Reshaping a minibinder against a Sphingomonas transcriptional regulator

A tryptophan on a helix, next to a strand that ran from nonpolar residues into arginines, marked the binding site on the target, a helix-turn-helix transcriptional regulator from Sphingomonas.

Target sequence: MIVMDRLAARMRELGLSQAELARRVGISQQAIGKLVNGKSSSSPNIGRIAEVLQTTPAYLVGQVEDPEEGAMLMPTEEVIADQLDLVAIDEIDLAFGLGATLTDQVPVVVSKRRFPRGWLEALTDAPPSALVFARGRGDSMLPTLLDGDIVLIDKTQRSFLEQDALFALTLGDAAMIKRLRARPSGRIAILSDNPTVPADEVAPDEIRIVGRVVFIGRRM

Starting binder, 66 residues: MSEEELLRRVRRELRRRGIRPKDMELMRHPDRSKENHFLVLVKDERGRYYVVKANRRTGEVRVKRV

Structure prediction before any mutation:
Amino acid sequence: MIVMDRLAARMRELGLSQAELARRVGISQQAIGKLVNGKSSSSPNIGRIAEVLQTTPAYLVGQVEDPEEGAMLMPTEEVIADQLDLVAIDEIDLAFGLGATLTDQVPVVVSKRRFPRGWLEALTDAPPSALVFARGRGDSMLPTLLDGDIVLIDKTQRSFLEQDALFALTLGDAAMIKRLRARPSGRIAILSDNPTVPADEVAPDEIRIVGRVVFIGRRM
Amino acid sequence: MSEEELLRRVRRELRRRGIRPKDMELMRHPDRSKENHFLVLVKDERGRYYVVKANRRTGEVRVKRV
């Protein structure tokens, strides 16, 4: 994370305008302006910026106090994440978090996963703020979902106009991941992919849809 | 073809492009109509990120750096 005061101070000491720094680095003046004003905290060009400012990346991110020290220091995890344009997505505990989020309660976040923006864009059109991860539990969705699989849930998709889409939902206090199908009667079928698990049928007001499962992930 | 055979094709295509994977995660779509379409999220040994789109029915594999 670039310390904007250090950036501005080095520019002042060398008499460089934002426009001149941008030209020497090879990026837009707007990009430099965002760093100087604190609207951006990272740059893939930090090495070149430090070179032009006759200093080190470690100084610019606040790891050292001497502008000439730190050429050999590794960036902090936070600086690396910002430079790679990573986005953090919460992982929630479905069994605990869904019960907590039925009304005004905050879900229990059990971890965070950081993803390149391009990965998320390939998986979904949803903004990162609408996404959560969760882990599948049990065997009711075999073979589609193994126990412990990661699911990516889009909280903005709560309509089941598409037949048999996979959803995270609650029925009373019970959290689950199931397929939903609207019946002509107006009732909703709750379907398991595991053929040994019988379907359930409920009234629409008996369930609360948390979101649609848009991908299932498994580490290779 | 099987999922395992498709993944072997994915690894072969990455090798052909000089991409040495460090981390790979298989992403499957839950819709039955898309059961043959896979995404593989790849981070290589140099910290570069890729998305691989693969089709189990056709064997097609496409790699994109992101």

All structures and effects described here came from computation, with no experimental measurement.

In the starting model, the binder's first strand paired its backbone with target Ile216, Arg218 and Met220, while its second and third strands lay against the helix bearing target Trp119. Each round tested one replacement on the incumbent, the best design so far.

Round 1 tried Leu41Ile, which made a far poorer predicted binder. On the binder's second strand, both leucine and isoleucine rested against target Trp119, so the contacts did not explain the loss. Isoleucine branches closer to the backbone, and that shape may have fitted the tryptophan ring less well.

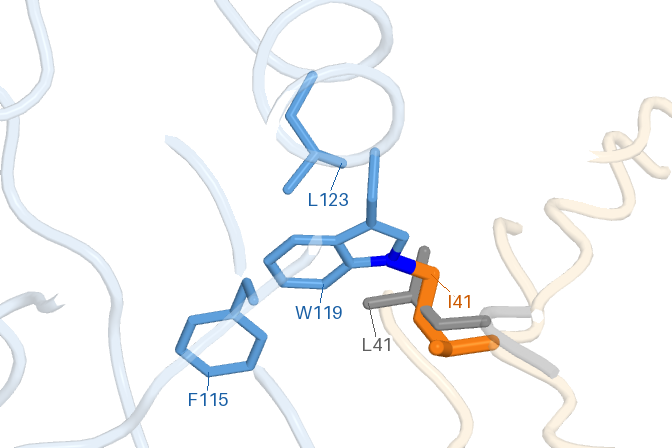
Leu41Ile beside target Phe115, Trp119 and Leu123, with the old side chain gray, the new one orange and target residues blue. These views use one predicted model apiece and draw its polar contacts as dashes; the discussion ignores those that don't recur across predictions.

With Glu25Met in round 2, the design was expected to be a stronger binder and became the incumbent. The first-strand glutamate had formed a salt bridge with target Arg113 and touched Arg218. Methionine gave up the bridge and lay against Ile150, Gly217 and Arg218. Elsewhere, binder Arg28 lost a hydrogen bond to the backbone of target Thr144 and binder Asp31 its salt bridge with Arg212, while binder Lys34 neared Arg212 and Arg32 left the like charge of Arg179. The added nonpolar packing plausibly outweighed the polar losses.

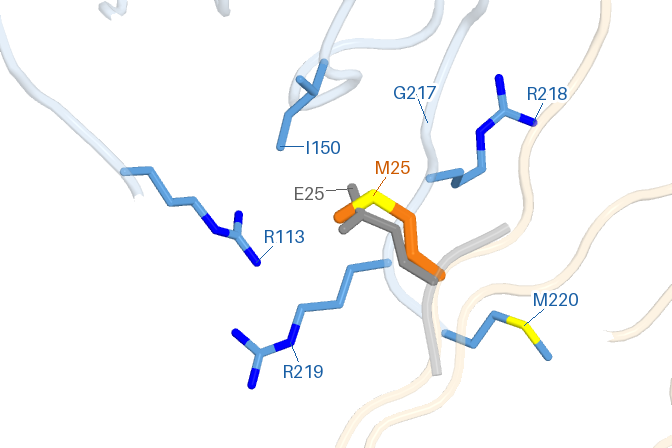
Glu25Met among target Arg113, Ile150, Gly217 and Arg218.

Leu41Val, in round 3, yielded a poorer predicted binder than the new incumbent. Valine still reached target Trp119, but being shorter than leucine and branched like isoleucine, it probably covered the ring less snugly.

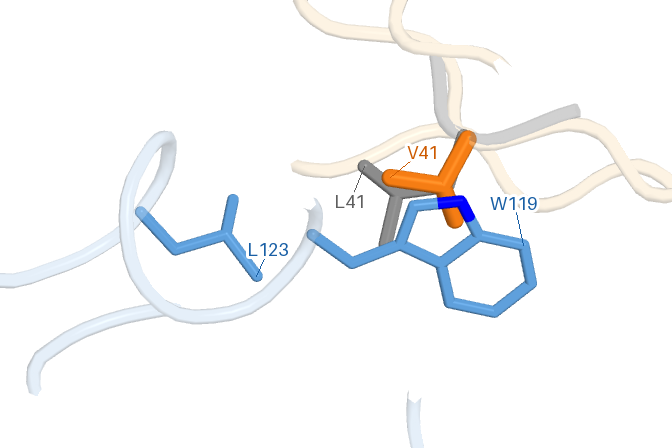
Leu41Val with target Trp119 and Leu123.

Round 4 introduced Lys53Arg, and predicted binding was about the same. The third-strand lysine had no lasting contact with the target, and arginine only grazed Ala122. The binder regained its polar links to target Thr144 and Arg212 without evident benefit, and lysine stayed.

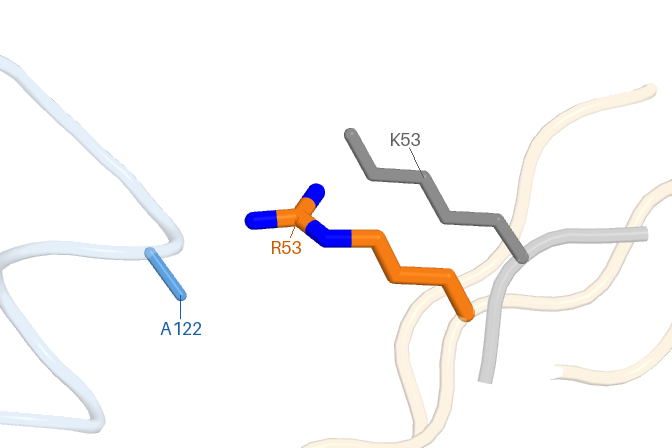
Lys53Arg near target Ala122.

Tyr49His left the design a comparable predicted binder in round 5 and was not kept. On the third strand, tyrosine had touched target Leu86, Pro116 and Trp119. The smaller histidine ring retained Pro116 and Trp119, suggesting that the reach to Leu86 added little.

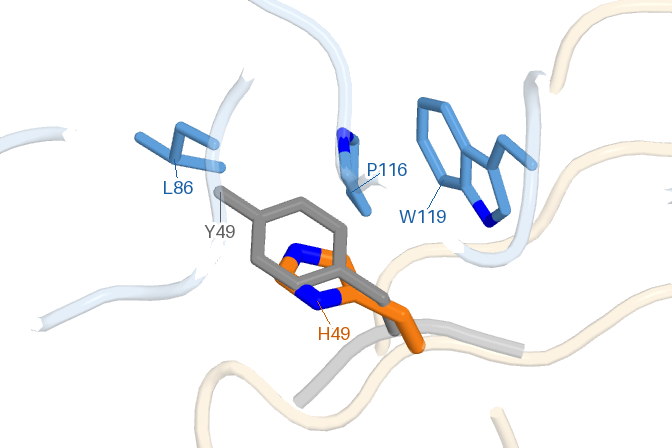
Tyr49His with target Leu86, Pro116 and Trp119.

In round 6, Pro30Ala was expected to be neither a stronger nor a weaker binder. The proline, in the loop after the first strand, had nestled against target Leu166, Val213 and Val214, its backbone hydrogen-bonded to Arg179. Alanine lost Leu166 and Arg179 but formed a backbone hydrogen bond with Val214, perhaps through the amide hydrogen that proline lacks. Gains and losses apparently balanced, and proline remained.

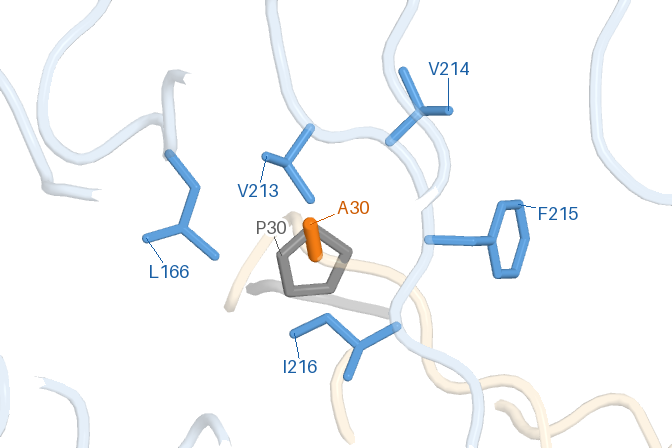
Pro30Ala beside target Leu166, Val213 and Val214.

Pro30Leu followed in round 7 and was a poorer predicted binder. Leucine kept target Val213 and Val214 and added Ile216, but it lost Leu166 and the bond to Arg179 without gaining the backbone bond seen with alanine. Its bulk may have kept the loop from settling closely.

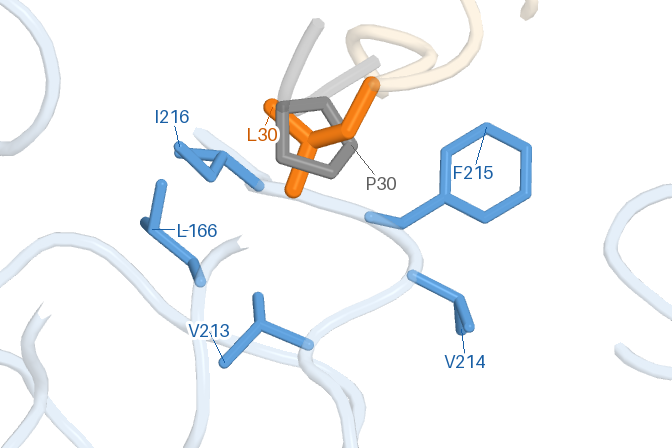
Pro30Leu beside target Leu166, Val213, Val214 and Ile216.

Round 8 tested Leu41Gln, which was expected to be a weaker binder. Glutamine touched target Trp119 as leucine had, but brought a polar amide to a nonpolar surface. Together with isoleucine and valine, it suggested that both the shape and the greasiness of leucine mattered here.

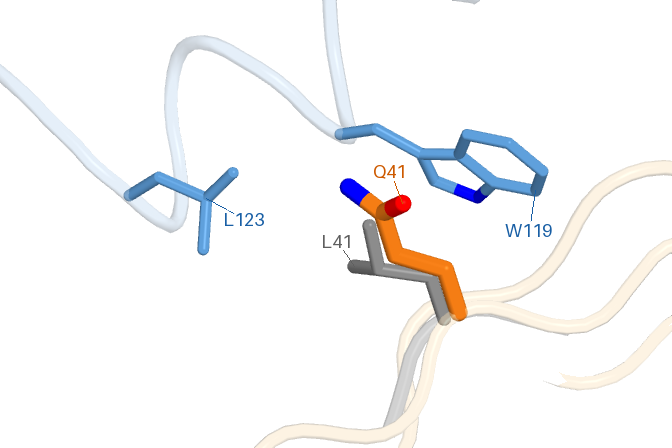
Leu41Gln with target Trp119 and Leu123.

Leu26Ala made no appreciable difference to predicted binding in round 9, and the incumbent stood. Alanine preserved both the first strand's backbone hydrogen bond with target Arg218 and the contact with Met220, so the rest of the leucine side chain seemed dispensable.

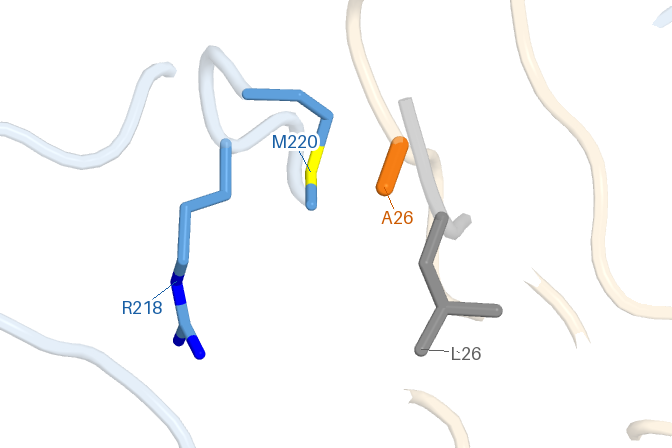
Leu26Ala next to target Arg218 and Met220.

Arg28Lys, the replacement in round 10, gave a similar predicted binder and was set aside. Either residue on the first strand made a backbone hydrogen bond with target Ile216 and held a positive charge near Arg218. Any repulsion between those charges presumably persisted.

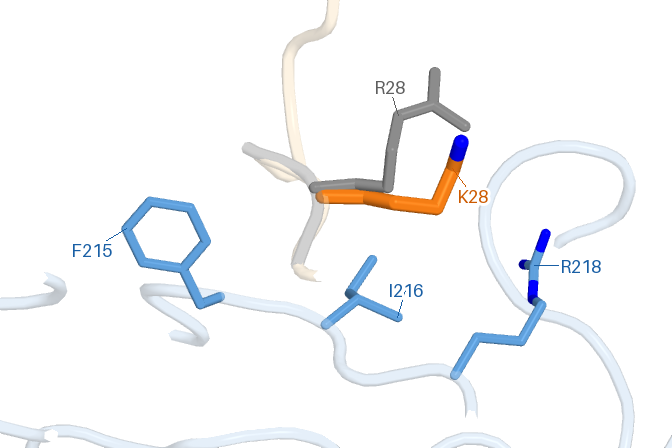
Arg28Lys with target Phe215, Ile216 and Arg218, the old binder laid onto the new pose.

In round 11, Leu26Gly left expected binding about level. Without a side chain, the position lost target Met220 but kept its backbone bond with Arg218. This reinforced the inference that strand pairing was its main job, though the incumbent retained leucine.

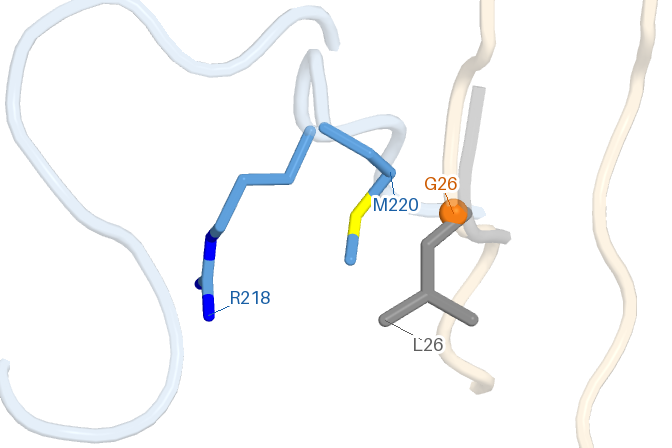
Leu26Gly next to target Arg218 and Met220.

Met27Leu produced a poorer predicted binder in round 12. The first-strand methionine had stretched across target Leu123, Phe215 and Gly217, whereas leucine missed Gly217. A glycine leaves room on the face of a strand, and the long, flexible methionine probably filled it better than a branched side chain could.

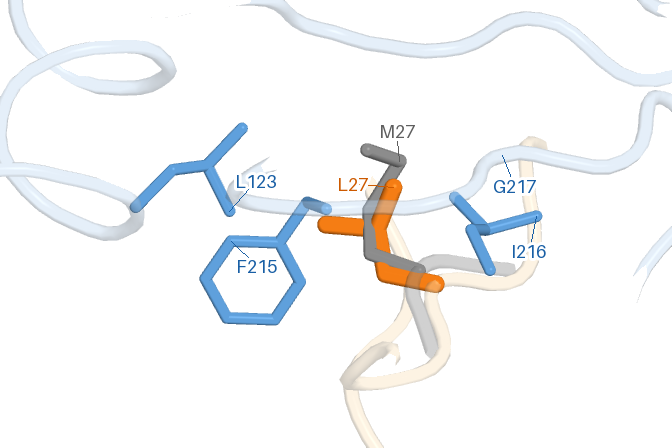
Met27Leu among target Leu123, Phe215 and Gly217.

Round 13 brought Arg28Tyr, a better predicted binder that took over as incumbent. The backbone bond with target Ile216 survived, and where arginine had placed a like charge near Arg218, tyrosine lay against that residue. Aromatic rings often pair well with arginine, so the gain likely came from exchanging repulsion for packing. Binder Met25 also picked up target Arg219, although binder Arg32 now sat near the positive charge of Arg218.

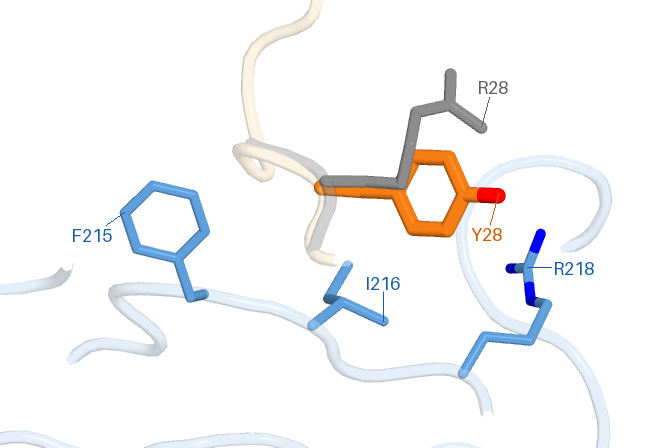
Arg28Tyr with target Phe215, Ile216 and Arg218.

Leu26Gly returned in round 14, now alongside Tyr28, and was an equivalent predicted binder. Glycine again kept the bond with target Arg218 and lost Met220. Binder Tyr28 and Phe38 came into contact with Met220, possibly compensating, while Met25 lost target Arg219. The replacement was not adopted.

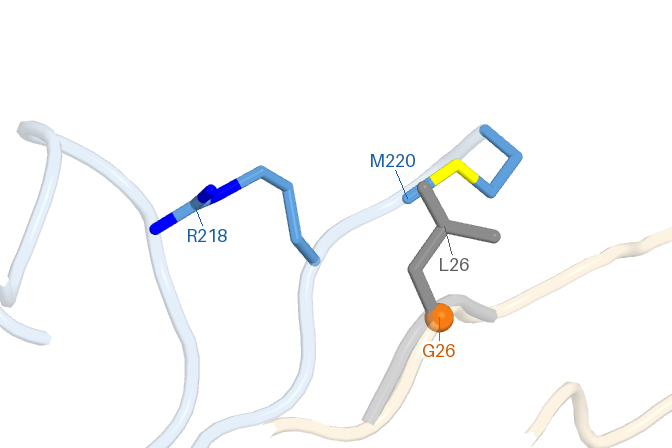
Leu26Gly beside target Arg218 and Met220.

Round 15 revisited Tyr49His, with little change in expected binding and none in the incumbent. As before, histidine held target Pro116 and Trp119 and let go of Leu86, so either ring appeared adequate.

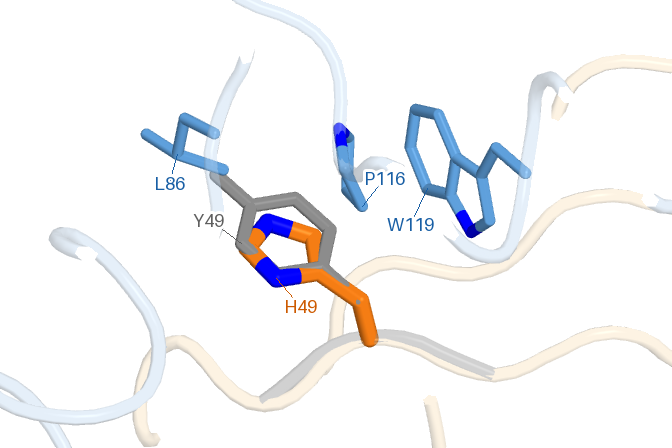
Tyr49His with target Leu86, Pro116 and Trp119, the old binder laid onto the new pose.

When Leu26Ala was repeated in round 16, it roughly matched the incumbent as a predicted binder. Its contacts with target Arg218 and Met220 persisted, and binder Met25 parted from Arg219 at no apparent cost. Leucine stayed in place.

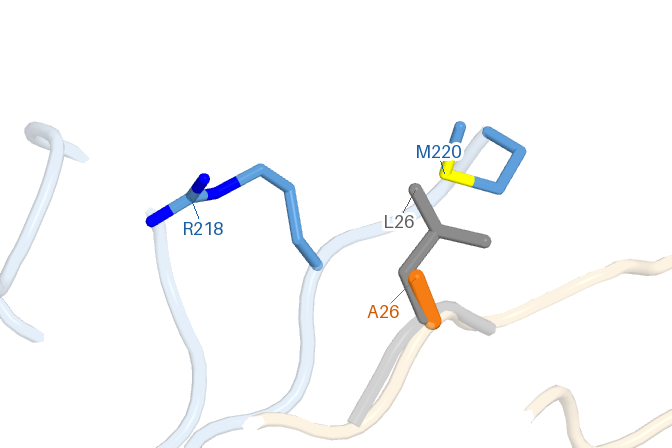
Leu26Ala beside target Arg218 and Met220.

Tyr50Ile, in round 17, was expected to be a weaker binder. This third-strand position hydrogen-bonded to target Trp119 through its backbone before and after. Binder Met25 lost Arg219, but that had also happened in neutral rounds, so the contacts left the result unexplained. Tyrosine may have supported the binder's own fold.

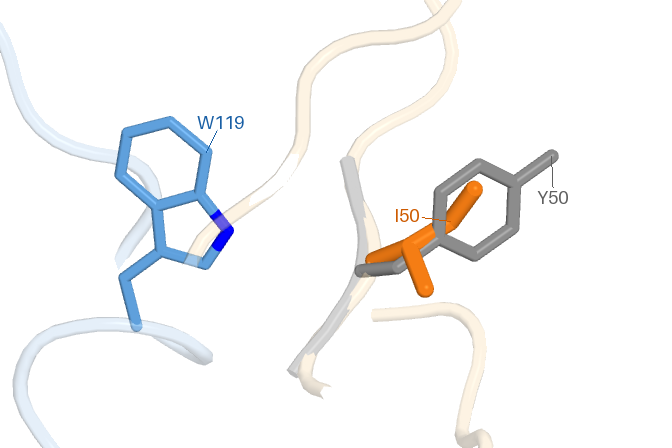
Tyr50Ile near target Trp119.

Round 18 tried Tyr28Thr and gave a poorer predicted binder. Threonine maintained the backbone bond with target Ile216 but no longer lay against Arg218, and binder Met25 lost Arg219. Since threonine is also uncharged, tyrosine's advantage seemed to depend on its ring as well as on any relief of repulsion.

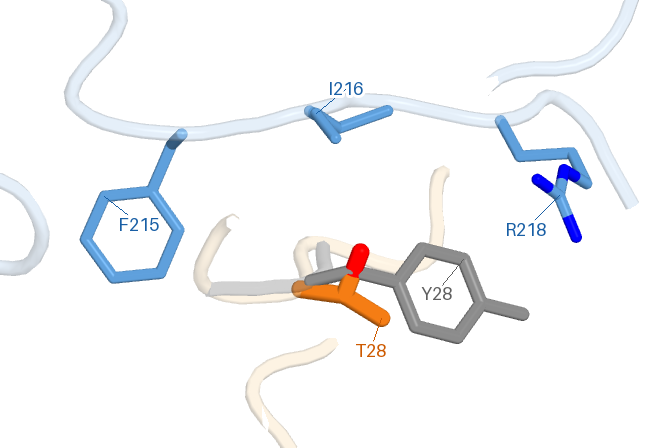
Tyr28Thr with target Phe215, Ile216 and Arg218.

The best design overall carried Glu25Met/Arg28Tyr. It was a far better predicted binder than the starting design, and its interface was modelled with confidence.

Final sequence: MSEEELLRRVRRELRRRGIRPKDMMLMYHPDRSKENHFLVLVKDERGRYYVVKANRRTGEVRVKRV

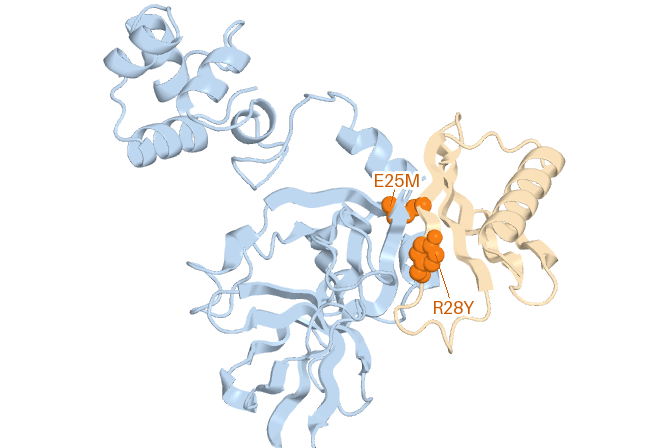
The final complex, with the target pale blue, the binder pale orange and the side chains of Glu25Met/Arg28Tyr as orange spheres.

Against this target, the predictions favored a binder strand paired through the backbone of positions 24, 26 and 28 with target Met220, Arg218 and Ile216. Along it, they preferred flexible nonpolar methionines at 25 and 27, near target Gly217, and an aromatic ring at 28 against Arg218. Facing target Trp119, binder position 41 did best with leucine, while 49 accepted tyrosine or histidine. Loop position 30 suited compact proline or alanine, and the side chain at 26 could shrink with little effect. The choices to avoid in the binder, by these predictions, were glutamate at 25, leucine at 27 or 30, a positive charge or threonine at 28, isoleucine at 50, and a polar side chain or one branched near the backbone at 41.